# Fitting a nanobody to a VapC family toxin

An arginine on one of the target's helices stands out at this site, offering both a positive charge and a long stem for a neighbor to rest against. The target is a bacterial VapC family toxin from a type II toxin-antitoxin system, and the binder is a 125-residue nanobody.

Target sequence: MIGIDTNVLVRLVVRDDEPQFQAAYALFQNESIWIADSVVLETEWVLRYAYAYSRQEIVQTFRRLFGLKQVHLTDSARMHQVLAWHEQGLDVADALHMAASRSAKGFASFDQKLVKRAHALGMPFVQDLNS

Starting nanobody: QVQLVESGGGSVQAGGSLRLSCVASGDISRRAVIGWFRQAPGKEREGVAALQLSFGNTYYADSVKGRFTVSLDNAKNTVYLQMNSLKPEDTALYYCAALLPLNLFIFEAEFYDYWGQGTQVTVSA

Here is the predicted structure of the unmutated complex.
Amino acid sequence: MIGIDTNVLVRLVVRDDEPQFQAAYALFQNESIWIADSVVLETEWVLRYAYAYSRQEIVQTFRRLFGLKQVHLTDSARMHQVLAWHEQGLDVADALHMAASRSAKGFASFDQKLVKRAHALGMPFVQDLNS
Amino acid sequence: QVQLVESGGGSVQAGGSLRLSCVASGDISRRAVIGWFRQAPGKEREGVAALQLSFGNTYYADSVKGRFTVSLDNAKNTVYLQMNSLKPEDTALYYCAALLPLNLFIFEAEFYDYWGQGTQVTVSA
């Protein structure tokens, strides 16, 4: 099993550099691939910021990519929940932080919009520290 | 919510040319890949050409390189497959298909989300 960085993952997804795509694709064909949660977060940021991917495009891309048998994540079920929340309006980073904190008694934030969205999605453990 | 409609199939003598059209409707991502596939009787469906909408890159199977050209008319939401120097072995049912939004496995039919009905191309000796 081999871990990949953000640039390798971006080349695979976007395919805007054919030589680098072919090198990354050859690795994908011959190895099981580990994608750390930090790489997922950075990749989302790059796709959104550098390539103007929409929310729907991010969700569809990641669902398809993370569904491949060669791809291994820290917690696949948790990441699929993160994508479902992202589809419903949460930023990927916020959704992941909250999903990774589900065993804690609560999740605190100063971001009133985040707290409101989390409550609307049925997550009452999220606390607005401004109130 | 994506629909694809092929047209332009027909019969032609070996050495001739045809141009297939794939008209796309609905919400097609600008990141989609539009692929052309063909299936001859008794054979598996095979990818022949693909167009990456985001960067305009084109890809071809070895069997059609130099003879087939894929192109896009943005104003008409239409992808064309220009087929020149046709051979009897090019006889097949031709499909266009859309892959969203991943650039892996562009010649693997099982990864394509949306398919047209197909248009028949027959090349006589």
């Amino acid at each position: 099993m081999i871990g990949i960085d953000t640039n390798v993952l971006v080349r695979l997804v976007v395919r805007d550099d054919e030589p680098q795509f072919q090198a990354a694709y050859a690795l994908f064909q011959n190895e099981s691939i580990w994608i750390a949660d930090s790489v997922v977060l950075e990749t989302e940021w790059v796709l959104r910021y550098a390539y103007a991917y929409s929310r729907q495009e991010i969700v569809q891309t990641f669902r398809r990519l993370f569904g491949l048998k060669q791809v291994h994540l820290t917690d696949s079920a948790r990441m699929h929940q993160v994508l479902a929340w992202h589809e419903q309006g949460l930023d990927v980073a916020d959704a992941l932080h909250m999903a990774a904190s589900r065993s804690a008694k609560g999740f605190a934030s100063f971001d009133q919009k985040l707290v409101k969205r989390a409550h609307a999605l049925g997550m009452p453990f999220v606390q607005d520290l401004n109130s | 919510q994506v629909q694809l409609v092929e047209s332009g199939g027909g019969s032609v003598q070996a050495g001739g040319s045809l141009r297939l059209s794939c008209v796309a409707s609905g919400d097609i991502s600008r990141r989609a890949v539009i692929g052309w596939f063909r299936q001859a009787p008794g054979k598996e469906r095979e990818g022949v050409a693909a167009l990456q909408l985001s960067f305009g890159n084109t890809y071809y199977a070895d069997s059609v390189k130099g003879r087939f050209t894929v192109s896009l008319d943005n104003a008409k939401n239409t992808v064309y497959l220009q087929m020149n120097s046709l051979k009897p072995e090019d006889t097949a049912l031709y499909y266009c298909a859309a892959l969203l939004p991943l650039n892996l496995f562009i010649f693997e039919a099982e990864f394509y989300d949306y398919w047209g009905q197909g248009t028949q191309v027959t090349v006589s000796a």

Nothing here is measured in a laboratory: both the structures and the outcomes are computed predictions. Residues are numbered sequentially along each chain, without an antibody numbering scheme. Every substitution is in the binder, and each variant is built on the running best and compared with it.

## L104M + F111W

What happens when CDR3 takes methionine at 104 and tryptophan at 111? The variant ranks better and becomes the running best. Met104 occupies the same hydrophobic patch as leucine, formed by target Leu12, Phe21 and Tyr25. Trp111 keeps a backbone hydrogen bond to target Arg64 and contact with Leu68, and now also lies against Arg64, which binder Leu102 releases. The broader ring may suit the arginine, though either substitution could be responsible.

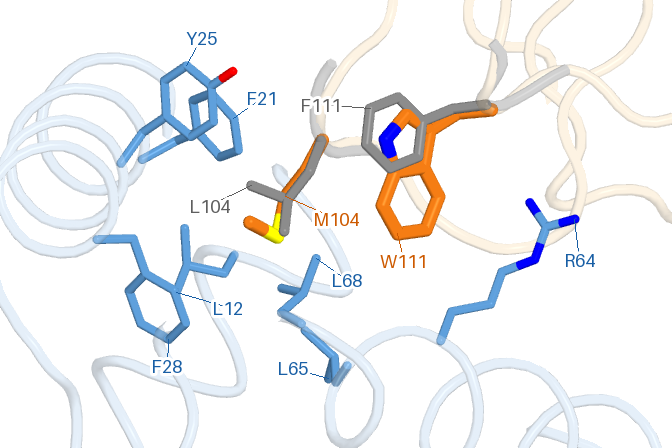
L104M + F111W near target Leu12, Phe21, Tyr25, Arg64 and Leu68, with old side chains gray, new ones orange and target residues blue. In every panel, a dashed line is a polar contact in that particular model; the text goes by what most predictions agree on, which may be fewer bonds.

## R31F + Y59F

How does phenylalanine fare at both 31 in CDR1 and 59 in CDR2? The predicted loss is large, and the pair is dropped. Binder Arg31 had a salt bridge to target Glu57, hydrogen bonds to the Tyr51 and Ala52 backbone, and contact with Tyr53; Phe31 makes no lasting contact. Phe59 still touches target Arg15 but lacks the hydroxyl that bonded to it and Glu18. Both sites lose polar interactions, a plausible cause.

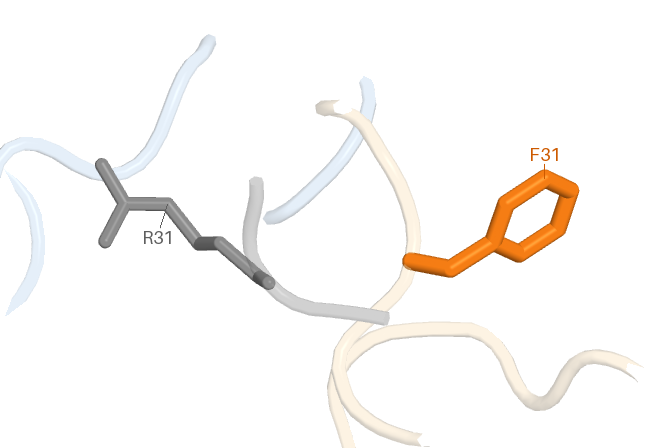
R31F, with the old binder laid onto the new pose and no target residue close enough to draw.

## S29K + D113Y

What follows from lysine at 29 in CDR1 and tyrosine at 113 in CDR3? This variant ranks far worse and is discarded. The model cannot place it reliably, so its contacts are unknown. Previously, binder Ser29 hydrogen-bonded to target Glu57 and binder Asp113 formed a salt bridge with target Arg64. Removing that charge pair is one possible explanation.

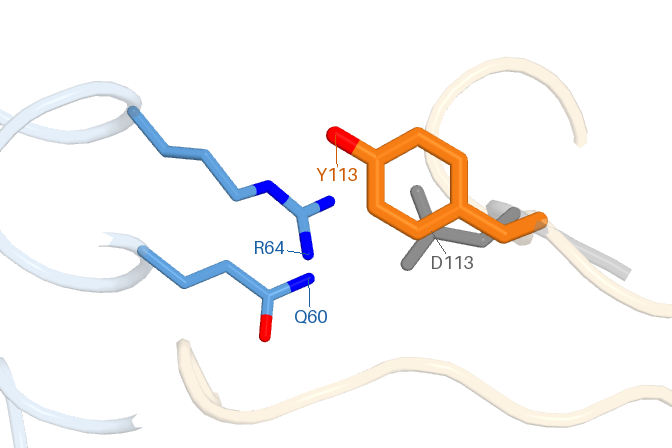
D113Y beside target Gln60 and Arg64.

## P101H + M104F

What do aromatic rings at CDR3 positions 101 and 104 bring? The ranking is about level, so the running best stands. Binder Phe104 retains methionine's partners and also reaches target Phe28 and Leu68. His101 keeps proline's contact with target Gln60 but loses Glu57. The patch seems to accept a nonpolar ring, although opposing effects could be canceling.

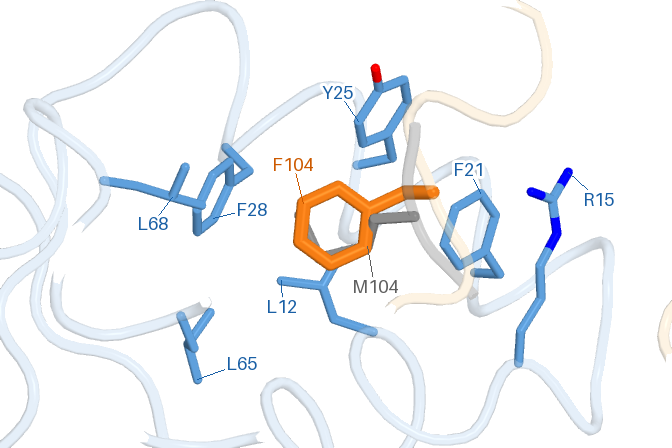
M104F among target Leu12, Phe21, Tyr25, Phe28 and Leu68.

## S29G + N103V

Where do glycine at 29 and valine at 103 in CDR3 leave the design? It ranks worse, and neither is kept. Gly29 gives up the hydrogen bond to target Glu57. Val103 stays against target Arg15 and keeps its backbone bond there, but cannot reproduce asparagine's side-chain bonds to the backbone of target Val13 and Val14. Either loss could matter.

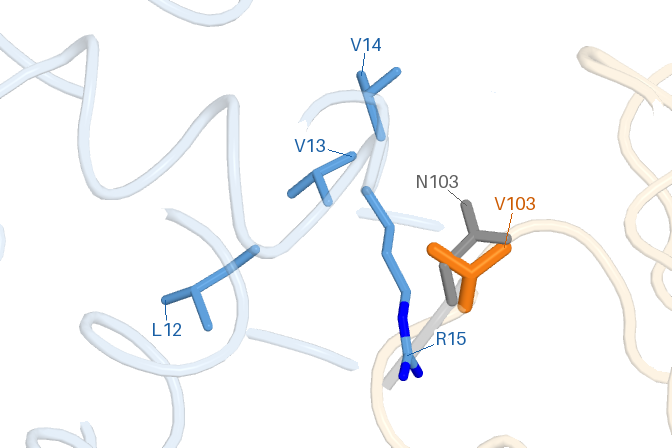
N103V next to target Leu12, Val13, Val14 and Arg15.

## M104H

How does histidine alone do at 104? It brings a large predicted loss and is set aside. Methionine nestled against target Leu12, Phe21 and Tyr25, whereas this variant has no dependable placement. Since leucine and phenylalanine also fit here, histidine's polarity is a likelier problem than its size.

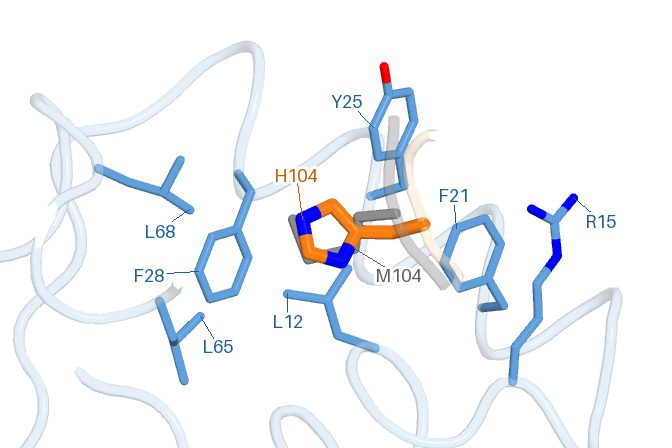
M104H with target Leu12, Phe21, Tyr25 and Phe28.

## I106K + W111F

What comes of lysine at 106 in CDR3 with phenylalanine restored at 111? The pair ranks far worse and goes no further. Its position on the target is uncertain. Binder Ile106 only grazed target Arg15, while Trp111 rested on Arg64 and Leu68. Phe111 docked in the starting design, so suspicion falls on placing a positive lysine near Arg15, though that is not tested alone.

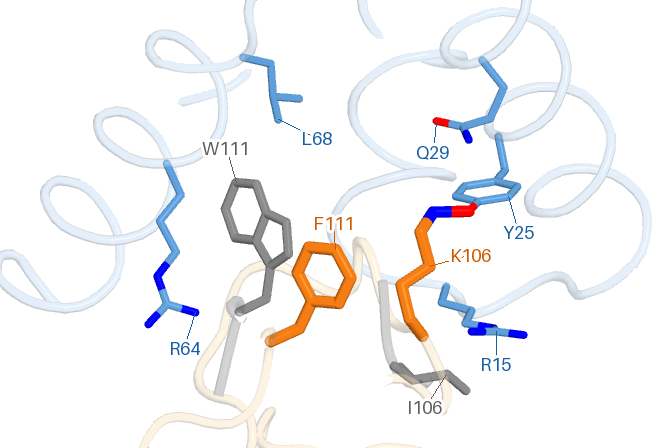
I106K + W111F near target Arg15, Tyr25, Arg64 and Leu68.

## P101V

What does valine do in place of the proline at 101? It gives a predicted gain and joins the running best. Proline touched target Glu57 and Gln60. Valine adds Thr61 and Arg64, and its backbone hydrogen-bonds to Arg64 as binder Leu100 loses such a bond. A compact, branched side chain without proline's ring constraint may let the loop settle along this helix.

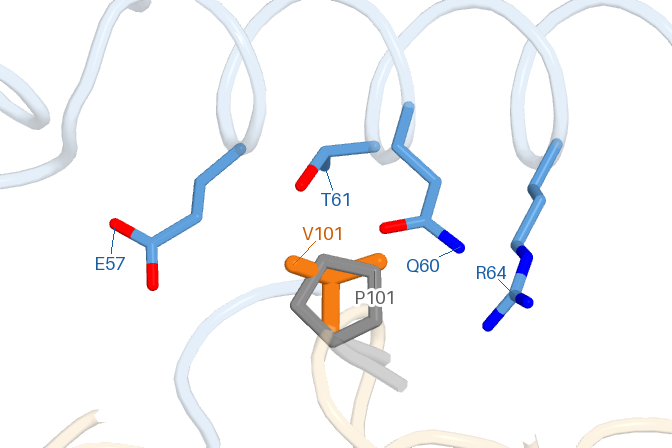
P101V against target Glu57, Gln60, Thr61 and Arg64.

## R30K + R31N

How does CDR1 respond when its arginines at 30 and 31 become lysine and asparagine? The variant ranks better, and both are carried forward. Binder Arg30 only brushed target Tyr51 and Ala52, and Lys30 makes no persistent contact. Asn31 stays against target Tyr53 and hydrogen-bonds to Glu57, giving up the salt bridge and the bonds to the target backbone. The contacts do not explain the gain, but suggest that a neutral polar partner suffices for Glu57.

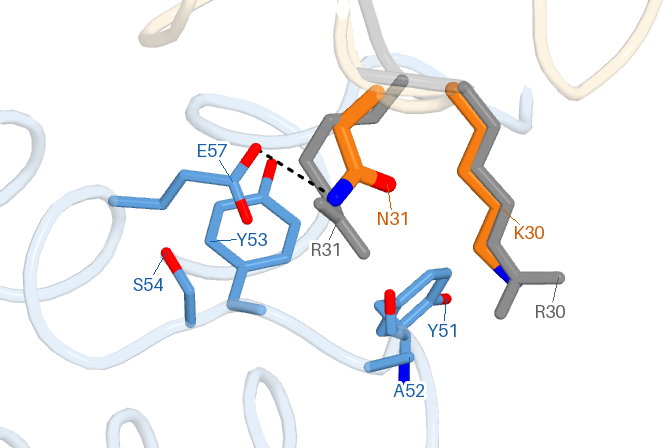
R30K + R31N near target Tyr51, Ala52, Tyr53 and Glu57.

## F55Y + F105L

What is the effect of tyrosine at 55 in CDR2 and leucine at 105 in CDR3? The result is a predicted loss, leaving the running best unchanged. The ring at 55 trades target Tyr51 for Asp16. Leu105 loses phenylalanine's contact with target Leu68, and binder Trp111 loses Leu68 too. The shorter leucine may cover that hydrophobic spot poorly, but the effects cannot be separated.

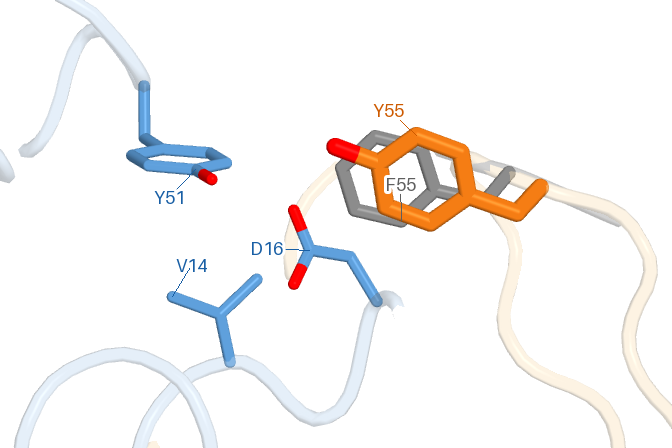
F55Y beside target Val14, Asp16 and Tyr51.

## L102V + I106M

How do valine at 102 and methionine at 106 change CDR3's standing? The pair ranks better and forms the new running best. Val102 keeps target Arg64 and exchanges Val13 for Thr61, while binder Asn103 picks up contact with Val13. Met106 lies along target Arg15, which isoleucine hardly reached. A flexible, uncharged chain plausibly suits the arginine's stem, though the credit may be shared.

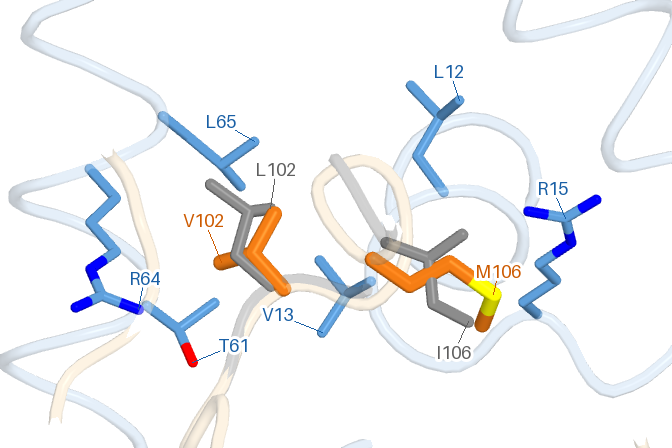
L102V + I106M with target Val13, Arg15, Thr61 and Arg64.

## F55R

What about arginine alone at 55? There is little predicted change, and phenylalanine stays. Binder Phe55 touched target Val14, Asp16 and Tyr51, whereas Arg55 touches only Asp16. A positive charge near that aspartate might offset the lost packing, although no salt bridge appears.

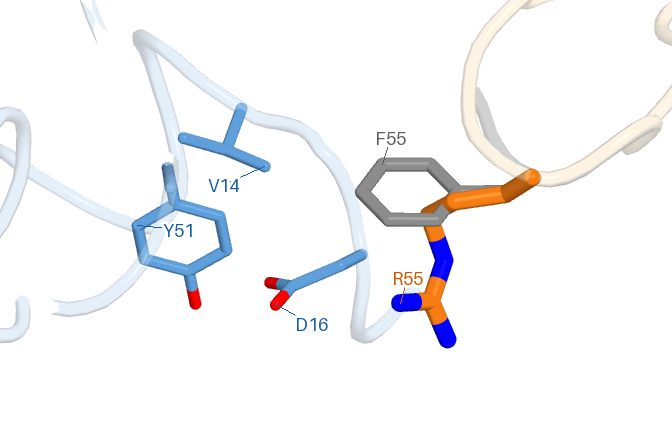
F55R near target Val14, Asp16 and Tyr51.

## N31R + V101G

What happens with arginine back at 31 and glycine at 101? The variant ranks far worse and is not retained. Binder Arg31 regains its salt bridge to target Glu57. Gly101 makes backbone hydrogen bonds to target Tyr53 and Thr61 but loses all of valine's packing along the helix. Arg31 was present in earlier running bests, so the missing side chain and looser loop at 101 seem the likelier cause.

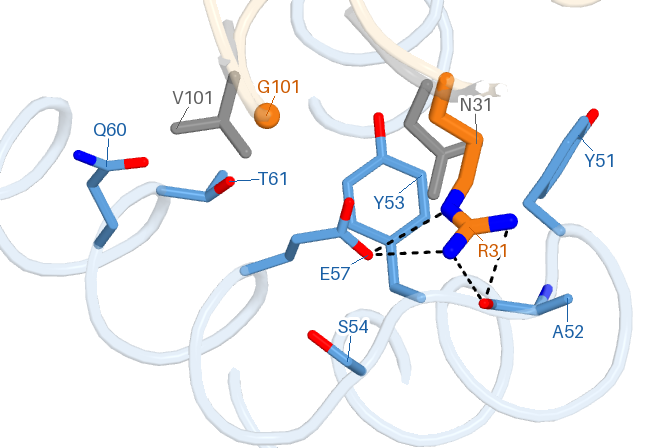
N31R + V101G with target Ala52, Tyr53, Glu57, Gln60 and Thr61.

## Q52F + F55R

How does CDR2 fare with phenylalanine at 52 and arginine at 55? It ranks worse, so the running best holds. Binder Gln52 hydrogen-bonded to the backbone of target Val14 and Arg15, while Phe52 merely rests against Arg15. Arg55 takes over those bonds, apparently without compensating. Because F55R alone was about neutral, the loss points to Q52F, at least alongside Arg55.

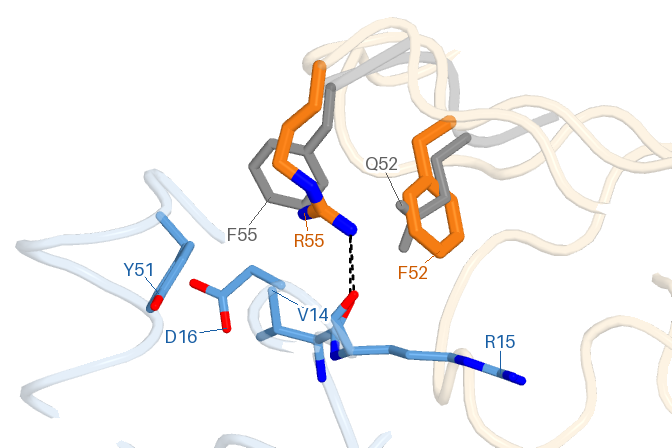
Q52F + F55R beside target Val14, Arg15, Asp16 and Tyr51.

## F105R + D113Q

What do arginine at 105 and glutamine at 113 produce? The predicted loss is large, and the pair is left behind. No trustworthy arrangement of the complex emerges. Binder Phe105 had covered target Leu68, and Asp113 had a hydrogen bond to target Gln60 plus the Arg64 salt bridge. A charge facing leucine or the missing acid could each be at fault.

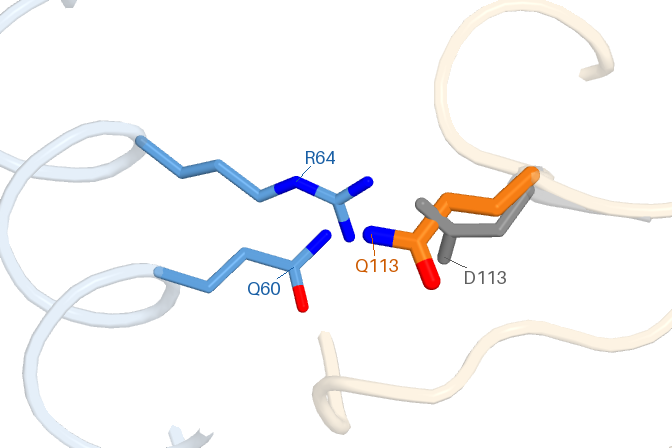
D113Q near target Gln60 and Arg64, with the variant laid onto the earlier design's pose.

## What this target wants from a binder

The overall best design carries R30K, R31N, P101V, L102V, L104M, I106M and F111W. It ranks far better than the start and has a confidently predicted interface.

Final nanobody: QVQLVESGGGSVQAGGSLRLSCVASGDISKNAVIGWFRQAPGKEREGVAALQLSFGNTYYADSVKGRFTVSLDNAKNTVYLQMNSLKPEDTALYYCAALLVVNMFMFEAEWYDYWGQGTQVTVSA

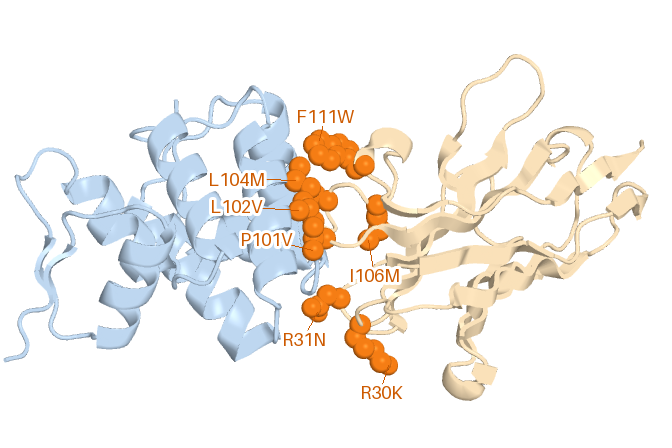
The whole final complex, with the target pale blue, the binder pale orange and side chains that differ from the start as orange spheres.

The predictions favor a largely nonpolar CDR3. Valines at binder positions 101 and 102 fit along the target helix bearing Thr61 and Arg64, and a hydrophobic residue at 104 covers target Leu12, Phe21 and Tyr25. Binder Phe105 meets target Leu68, while Met106 and Trp111 lie against target Arg15 and Arg64, respectively.

Around this core, the predictions favor well-placed polar groups. Binder Ser29 and Asn31 bond to target Glu57, Gln52 and Asn103 engage the target backbone from Val13 to Arg15, and Asp113 pairs with target Arg64. Binder position 55 is more forgiving, accepting phenylalanine or arginine.

The clearest thing to avoid is histidine at 104. On the weaker evidence of paired substitutions, the predictions also disfavor glycine at 101, positive charges at 105 or 106, removing the acid at 113, and nonpolar replacements at 31, 52 or 103.